Nanobody mutations and predicted binding to the Mucin-19 VWFD domain

The target is the VWFD domain of human Mucin-19: GRCKVEGSSLTTFDGVKYNFPGNCHFLAVHNEDWSISVELRPCPSGQTGTCLNSVTLLLNSSVPVDKYVFNSDGTVTNDKIRNQGYYYSDKIQIFNASSSYLQVETYFHVKLQIQIVPVMQLYVSMPPNQFTDTVGLCGSYNNKAEDDFMSSQNILEKTSQAFANSWEMMSCPKGNPSSCI

The starting nanobody binder, numbered sequentially like the target, is: QVQLVESGGGLVQAGGSLRLSCAASRYTLSDYIMAWFRRAPGKEREFVAAINEDGSITYYADSVKGRFTISRDHAKNTVSLQMNSLRPEDTAVYYCAIDLVLLRLFSERLAIYWGQGTRVTVSA

All structures and binding effects here are computed, and would need confirming by experiment.

1. Binder Asn52 has no steady target contact, while in CDR3, Leu102 lies against target Met170 and Leu110 against target Leu27 and His30. Should we worry that Asn52 to Asp, Leu102 to Phe and Leu110 to Ile might wreck binding? Prediction: No, they should enhance it, and this variant becomes the running best. Phe102 keeps the packing and backbone hydrogen bond with target Met170. Ile110 leaves target Leu27 but adds a backbone hydrogen bond to target His30. That bond may help, though no mutation can be credited alone.

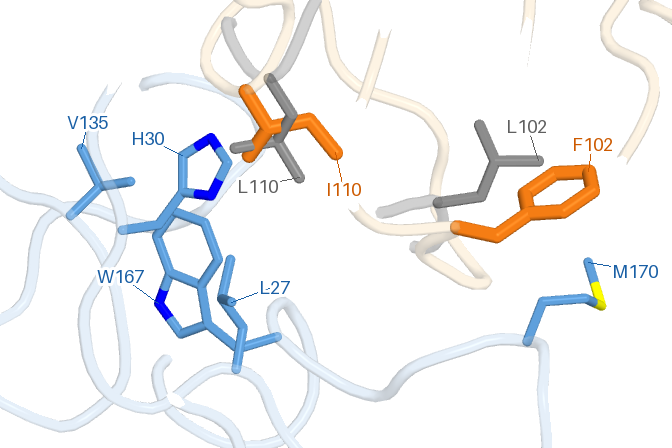
Leu110 to Ile and Leu102 to Phe (old side chains gray, new orange), with target Leu27, His30 and Met170 in blue. Throughout, dashed lines are the polar contacts of just the one model drawn; the text goes by what most predictions agree on, which may be fewer bonds.

2. Binder Tyr27, Asp54 and Asp99 make no steady contact with the target in the running best. Is combining Tyr27 to Leu, Asp54 to Ser and Asp99 to Leu deleterious? Prediction: No, it is advantageous, and all three mutations are carried forward. The new residues make no steady contact either, so the interface does not explain the gain.

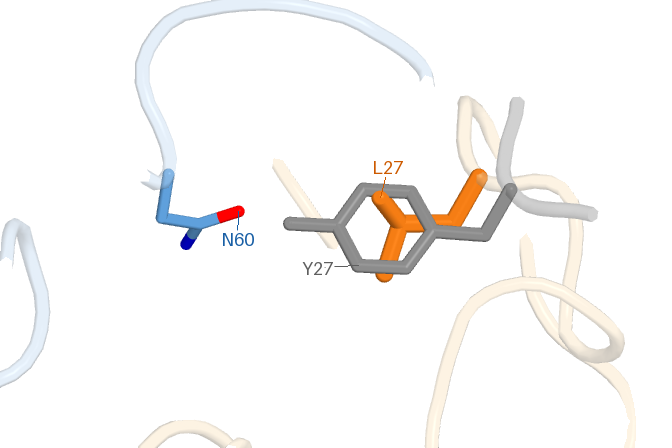
Tyr27 to Leu, with target Asn60.

3. Binder Leu100 touches target His30, Asn60 and Val65, and binder Phe102 meets target Met170. Arg104, also in CDR3, forms a salt bridge with target Glu168. Would one anticipate weaker binding from Leu100 to His, Phe102 to Trp and Arg104 to Asp? Prediction: Yes, far weaker binding is anticipated, and the running best stands. No reliable bound structure emerges. Repulsion between Asp104 and target Glu168 is one plausible cause.

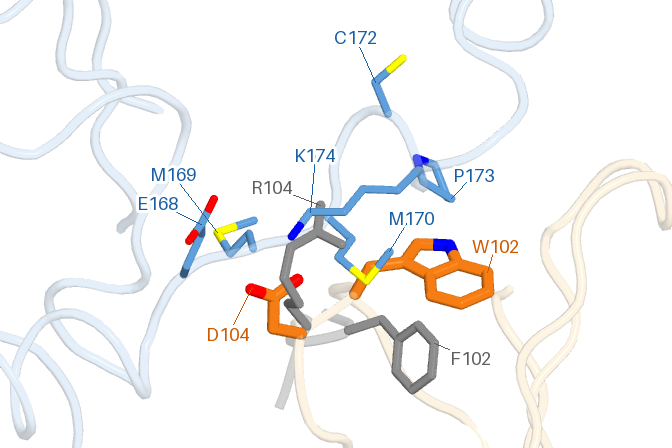
Arg104 to Asp and Phe102 to Trp, with target Glu168, Met170 and Lys174.

4. In CDR1, Asp31 touches target Pro64, while Tyr32 hydrogen-bonds to target Asn60 and rests on target Val65. In CDR3, Leu103 nestles among target Leu27, Trp167 and Met169. How do Asp31 to Met, Tyr32 to Gln and Leu103 to Trp look for binding? Prediction: Very poor; modelled binding deteriorates sharply, and the variant is dropped. Its placement is uncertain. Tryptophan may be too bulky for leucine's hydrophobic site, though the CDR1 mutations could also contribute.

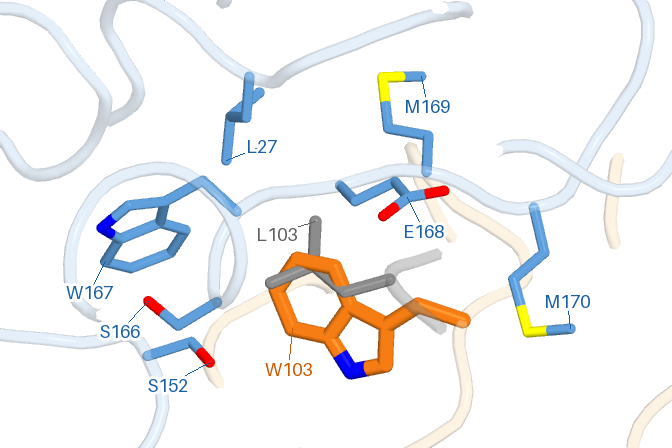
Leu103 to Trp, with target Leu27, Trp167 and Met169.

5. Ser107 in CDR3 touches target Ser152 and hydrogen-bonds to its backbone. Is there reason to worry about Ser107 to Thr? Prediction: Yes, binding is predicted to worsen, so serine stays. Threonine keeps both interactions, but hydrogen bonds from binder Leu105 to target Gln153 and binder Tyr32 to target Asn60 disappear. The extra methyl group may shift the loop, at a cost that new contacts with target Pro64 and Ile181 do not repay.

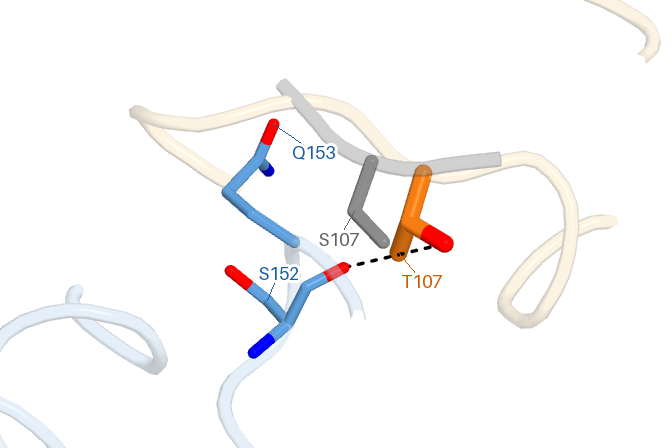
Ser107 to Thr, with target Ser152 and Gln153.

6. Binder Leu100 and Ile110 both touch target His30, and binder Phe102 touches target Met170. Is the set Leu100 to Pro, Phe102 to Leu and Ile110 to Leu deleterious? Prediction: No, it is about neutral, and the running best is unchanged. Pro100 keeps target His30 and Asn60 but loses Val65. Leu102 holds target Met170, and Leu110 regains target Leu27 while keeping its backbone bond. Losses and gains may cancel.

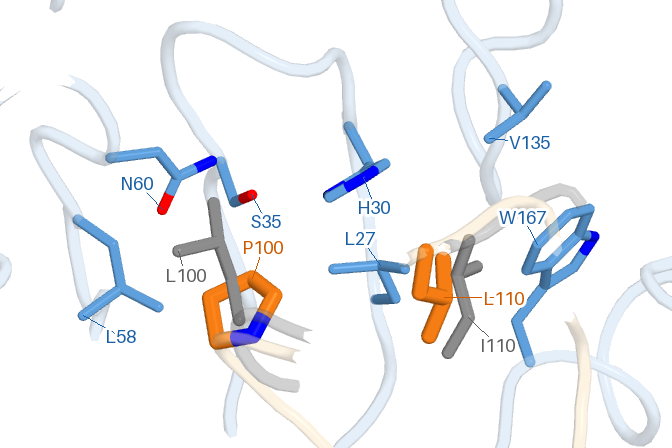
Leu100 to Pro and Ile110 to Leu, with target Leu27, His30 and Asn60.

7. Binder Leu100 presents a nonpolar side chain to target His30, Asn60 and Val65. Would one expect Leu100 to Gln to bind less well than the running best? Prediction: Yes, weaker binding is expected, and leucine stays. Glutamine hydrogen-bonds to target Ser35, Asn60 and the backbone of Asn31 and Glu32, yet CDR1 loses its contacts with target Asn60, Pro64 and Val65. The new bonds probably fail to offset that loss and the cost of stripping water from an amide.

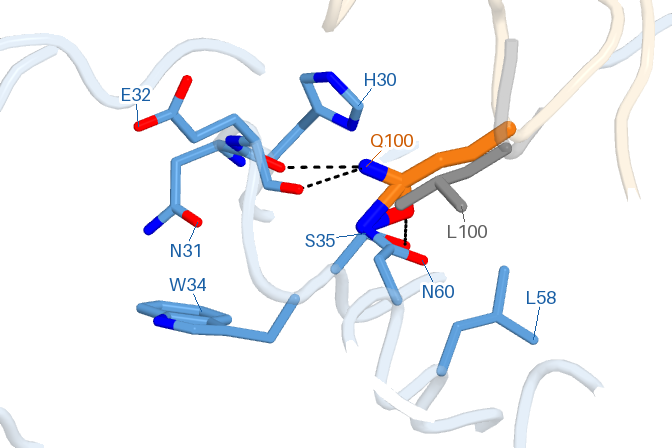
Leu100 to Gln, with target His30, Asn31, Glu32, Ser35 and Asn60.

8. Binder Leu103 occupies the hydrophobic patch of target Leu27, Trp167 and Met169. How does Leu103 to Tyr look for binding? Prediction: Very poor; computed binding falls steeply, and leucine is retained. The nanobody no longer settles into a dependable position. This lone mutation suggests that the patch cannot accommodate a larger, rigid ring with a polar tip.

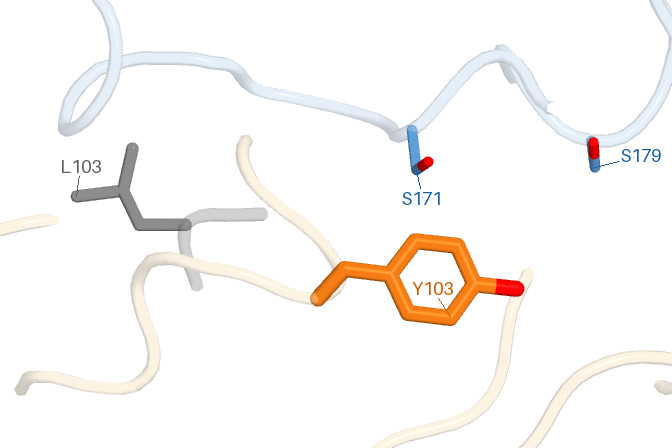
Leu103 to Tyr, with the earlier binder overlaid on the new pose and target Ser171 and Ser179 drawn.

9. Besides pairing with target Glu168, binder Arg104 touches target Lys174 and hydrogen-bonds to the backbone of target Cys172. Should we fear that Arg104 to Tyr might wreck binding? Prediction: Yes, binding is predicted to worsen greatly, so arginine stays. The modelled complex is too uncertain to read contacts from. Tyrosine lacks arginine's positive charge and flexible reach, which this site probably depends on.

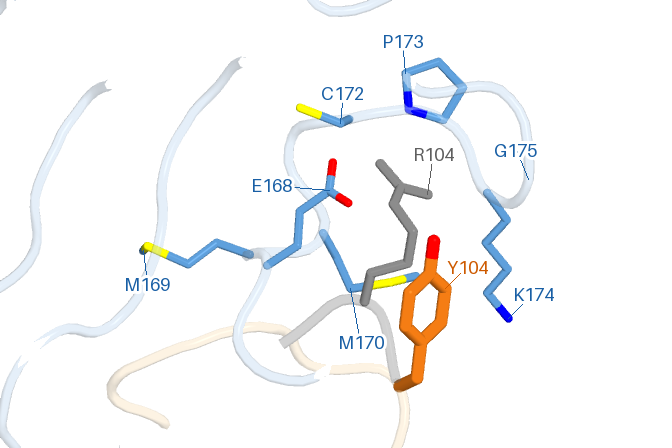
Arg104 to Tyr, with target Glu168, Cys172 and Lys174.

10. Binder Tyr32, Arg104 and Ser107 make polar contacts with target Asn60, Glu168 and Ser152, respectively. Are Tyr32 to Asp, Arg104 to Gln and Ser107 to Leu deleterious together? Prediction: Yes, severely, and none is kept. No trustworthy binding arrangement is found. Removing an aromatic ring, a positive charge and a small hydrogen-bonding side chain probably disturbs several sites, but the effects cannot be separated.

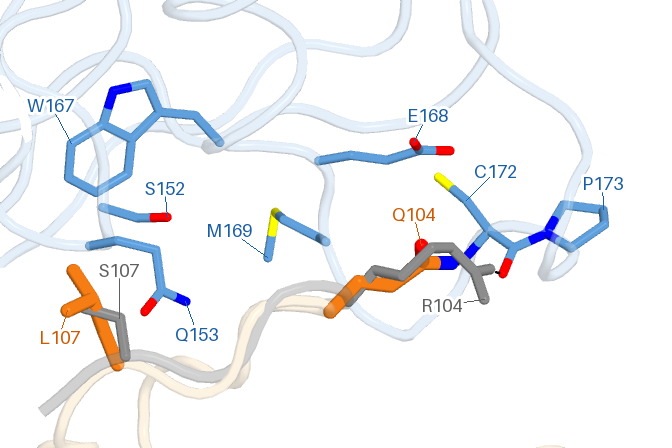
Arg104 to Gln and Ser107 to Leu, with target Ser152, Gln153 and Glu168.

11. In CDR3, Phe102, Ile110 and Ile112 rest on target Met170, His30 and Glu32, respectively. Would one anticipate weaker binding from Phe102 to Leu, Ile110 to Leu and Ile112 to Lys? Prediction: Yes, weaker binding is anticipated, and the running best stands. Leu102 keeps only its backbone bond, Leu110 trades its backbone bond for contact with target Leu27, and Lys112 merely grazes target Glu32 and Asp33. CDR1 also loses contacts. Both leucines are tolerated in variant 6, so suspicion falls on lysine, although the backgrounds differ.

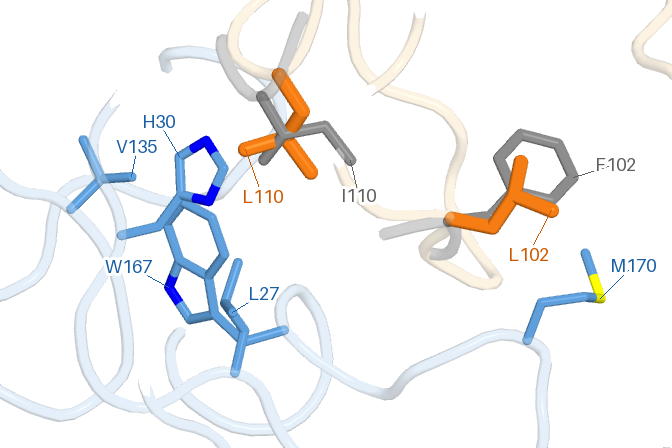
Ile110 to Leu and Phe102 to Leu, with target Leu27, His30 and Met170.

12. Binder Leu103 sits against target Trp167, binder Arg104 pairs with target Glu168, and binder Ile112 touches target Glu32. How do Leu103 to Trp, Arg104 to Tyr and Ile112 to Asn look? Prediction: Very poor; modelled binding drops sharply, and the variant is set aside. Its contacts cannot be assigned reliably. Tyr104 is highly damaging alone in variant 9 and could suffice to explain this.

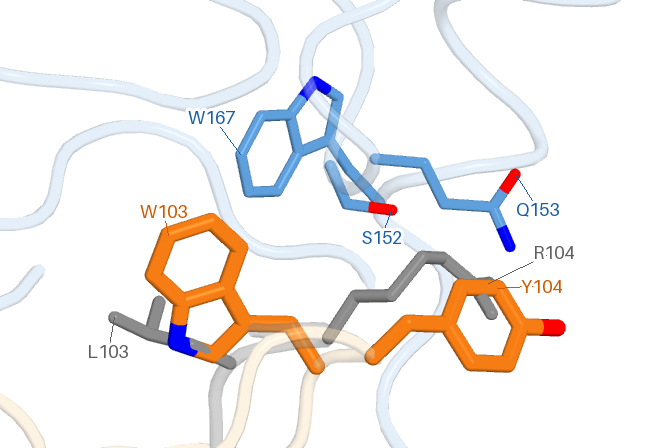
Arg104 to Tyr and Leu103 to Trp, with the earlier binder overlaid on the new pose and target Ser152, Gln153 and Trp167 drawn.

13. Met34 in CDR1 has no steady target contact, and binder Phe102 meets target Met170. Arg109 in CDR3 hydrogen-bonds to target Asn154 and the backbone of target Met150 and Ser151. Should Met34 to Val, Phe102 to Leu and Arg109 to Pro worry us? Prediction: Yes, much weaker binding is predicted, and none is carried forward. Val34 remains out of contact and Leu102 holds target Met170, but Pro109 loses all of arginine's interactions. That loss, perhaps with proline's constraint on the loop, is the likeliest cause.

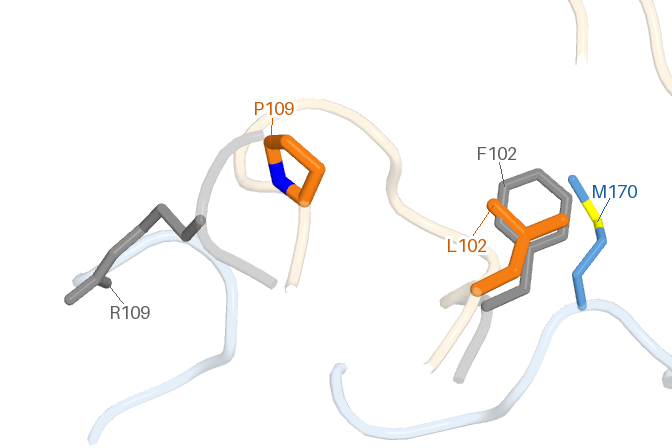
Arg109 to Pro and Phe102 to Leu, with the earlier binder overlaid on the new pose and target Met170 drawn.

14. Leu105 in CDR3 lies against target Gln153 and Ser166, while binder Phe102 and Ile112 touch target Met170 and Glu32, respectively. Is combining Phe102 to Leu, Leu105 to Gly and Ile112 to Lys deleterious? Prediction: Yes, it is, and the running best remains. Leu102 preserves its contacts, and Gly105 keeps only the backbone bond to target Gln153. Lys112 gains a salt bridge with target Asp33 and a bond to the backbone of target Glu32. These gains apparently cannot make up for contacts lost at binder position 105 and in CDR1.

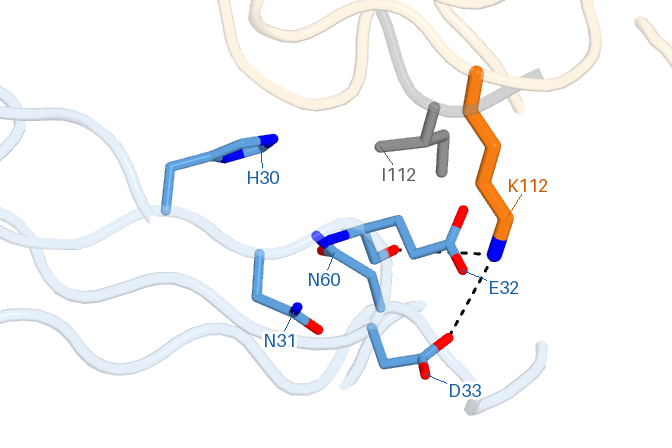
Ile112 to Lys, with target Glu32 and Asp33.

15. Binder Arg104 and Arg109 engage target Glu168 and Asn154, respectively, plus nearby backbone, and binder Ile112 touches target Glu32. Would one expect weaker binding from Arg104 to Lys, Arg109 to Ser and Ile112 to His? Prediction: Yes, far weaker binding is expected, and the variant is dropped. Lys104, though positive, loses the salt bridge and the bond to target Cys172. Ser109 makes only a backbone bond to target His30, while His112 contacts target Glu32 and Asn60. Losing the arginines' branched hydrogen-bonding groups probably matters most.

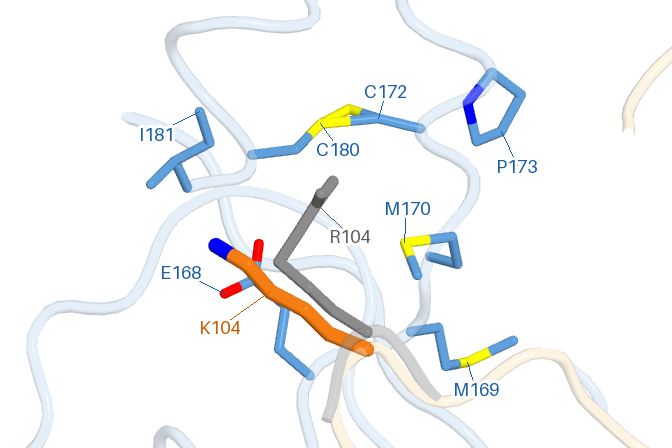
Arg104 to Lys, with target Glu168, Met170 and Cys172.

16. Binder Leu100 touches target His30, Asn60 and Val65, binder Leu105 meets target Gln153 and Ser166, and binder Ile112 meets target Glu32. How do Leu100 to Pro, Leu105 to Gly and Ile112 to Lys look? Prediction: Very poor; computed binding deteriorates greatly, and none is kept. Pro100 touches only target His30 and Gly105 offers no side-chain packing, although Lys112 again pairs with target Asp33. Comparison with variants 6 and 14 suggests that proline is harder to tolerate once other packing is removed.

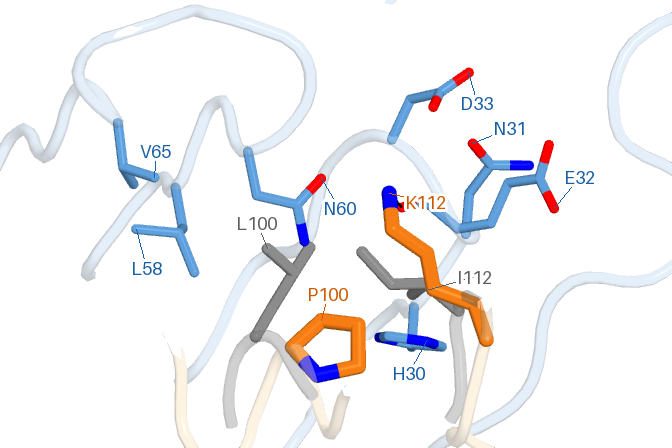
Leu100 to Pro and Ile112 to Lys, with target His30, Glu32, Asp33 and Asn60.

17. Ile33 in CDR1 makes no steady target contact. Should we worry that Ile33 to Gly might wreck binding? Prediction: No, it should enhance it, and this variant becomes the running best. Gly33 also stays out of contact, but binder Glu108 gains a hydrogen bond to target Asn154, while binder Leu105 leaves target Ser166. Removing the side chain may let CDR3 settle differently; direct contacts do not explain the gain.

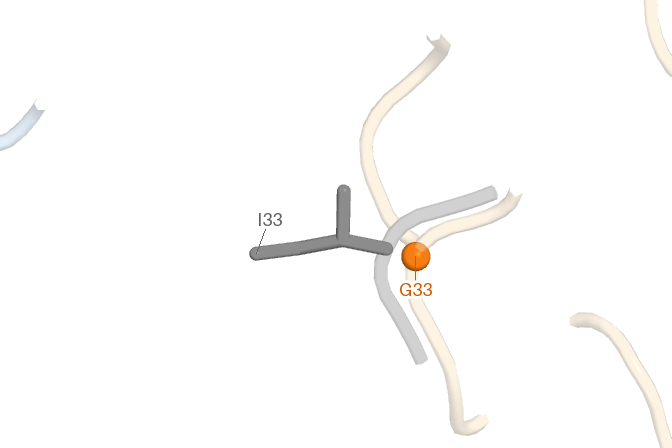
Ile33 to Gly, with no target residue near enough to be drawn.

The best design overall combines the mutations of variants 1, 2 and 17, and is predicted to bind far better than the start, with a confidently modelled interface: QVQLVESGGGLVQAGGSLRLSCAASRLTLSDYGMAWFRRAPGKEREFVAAIDESGSITYYADSVKGRFTISRDHAKNTVSLQMNSLRPEDTAVYYCAILLVFLRLFSERIAIYWGQGTRVTVSA

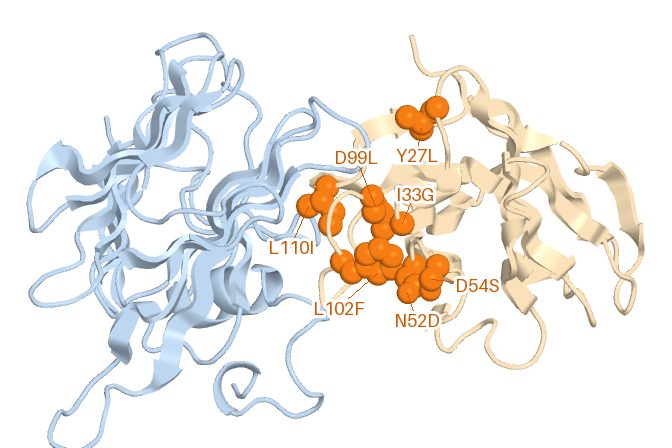
The final complex, with the target pale blue, the binder pale orange and side chains that differ from the start as orange spheres.

The predictions favor an interface carried by CDR3. They call for leucine at binder position 103, against target Leu27, Trp167 and Met169. They favor arginine at 104, beside target Glu168 and bonded to the backbone of target Met170 and Cys172, and probably arginine at 109, reaching target Met150, Ser151 and Asn154.

Around these, they favor nonpolar binder side chains: Leu100 and Ile110 on target His30, phenylalanine or perhaps leucine at 102 on target Met170, Leu105 on target Gln153 and Ile112 on target Glu32. The binder's small Ser107 suits target Ser152. In CDR1, Tyr32 supplies contact with target Asn60 and Val65, and glycine is preferred to isoleucine at 33.

The predictions argue against large aromatics at binder position 103, replacing either arginine, glutamine at 100 and threonine at 107. Combinations containing Gly105 or Lys112 also fare poorly. On this target, extra hydrogen bonds or a salt bridge are not expected to help when they come with the loss of established packing and the CDR1 contacts.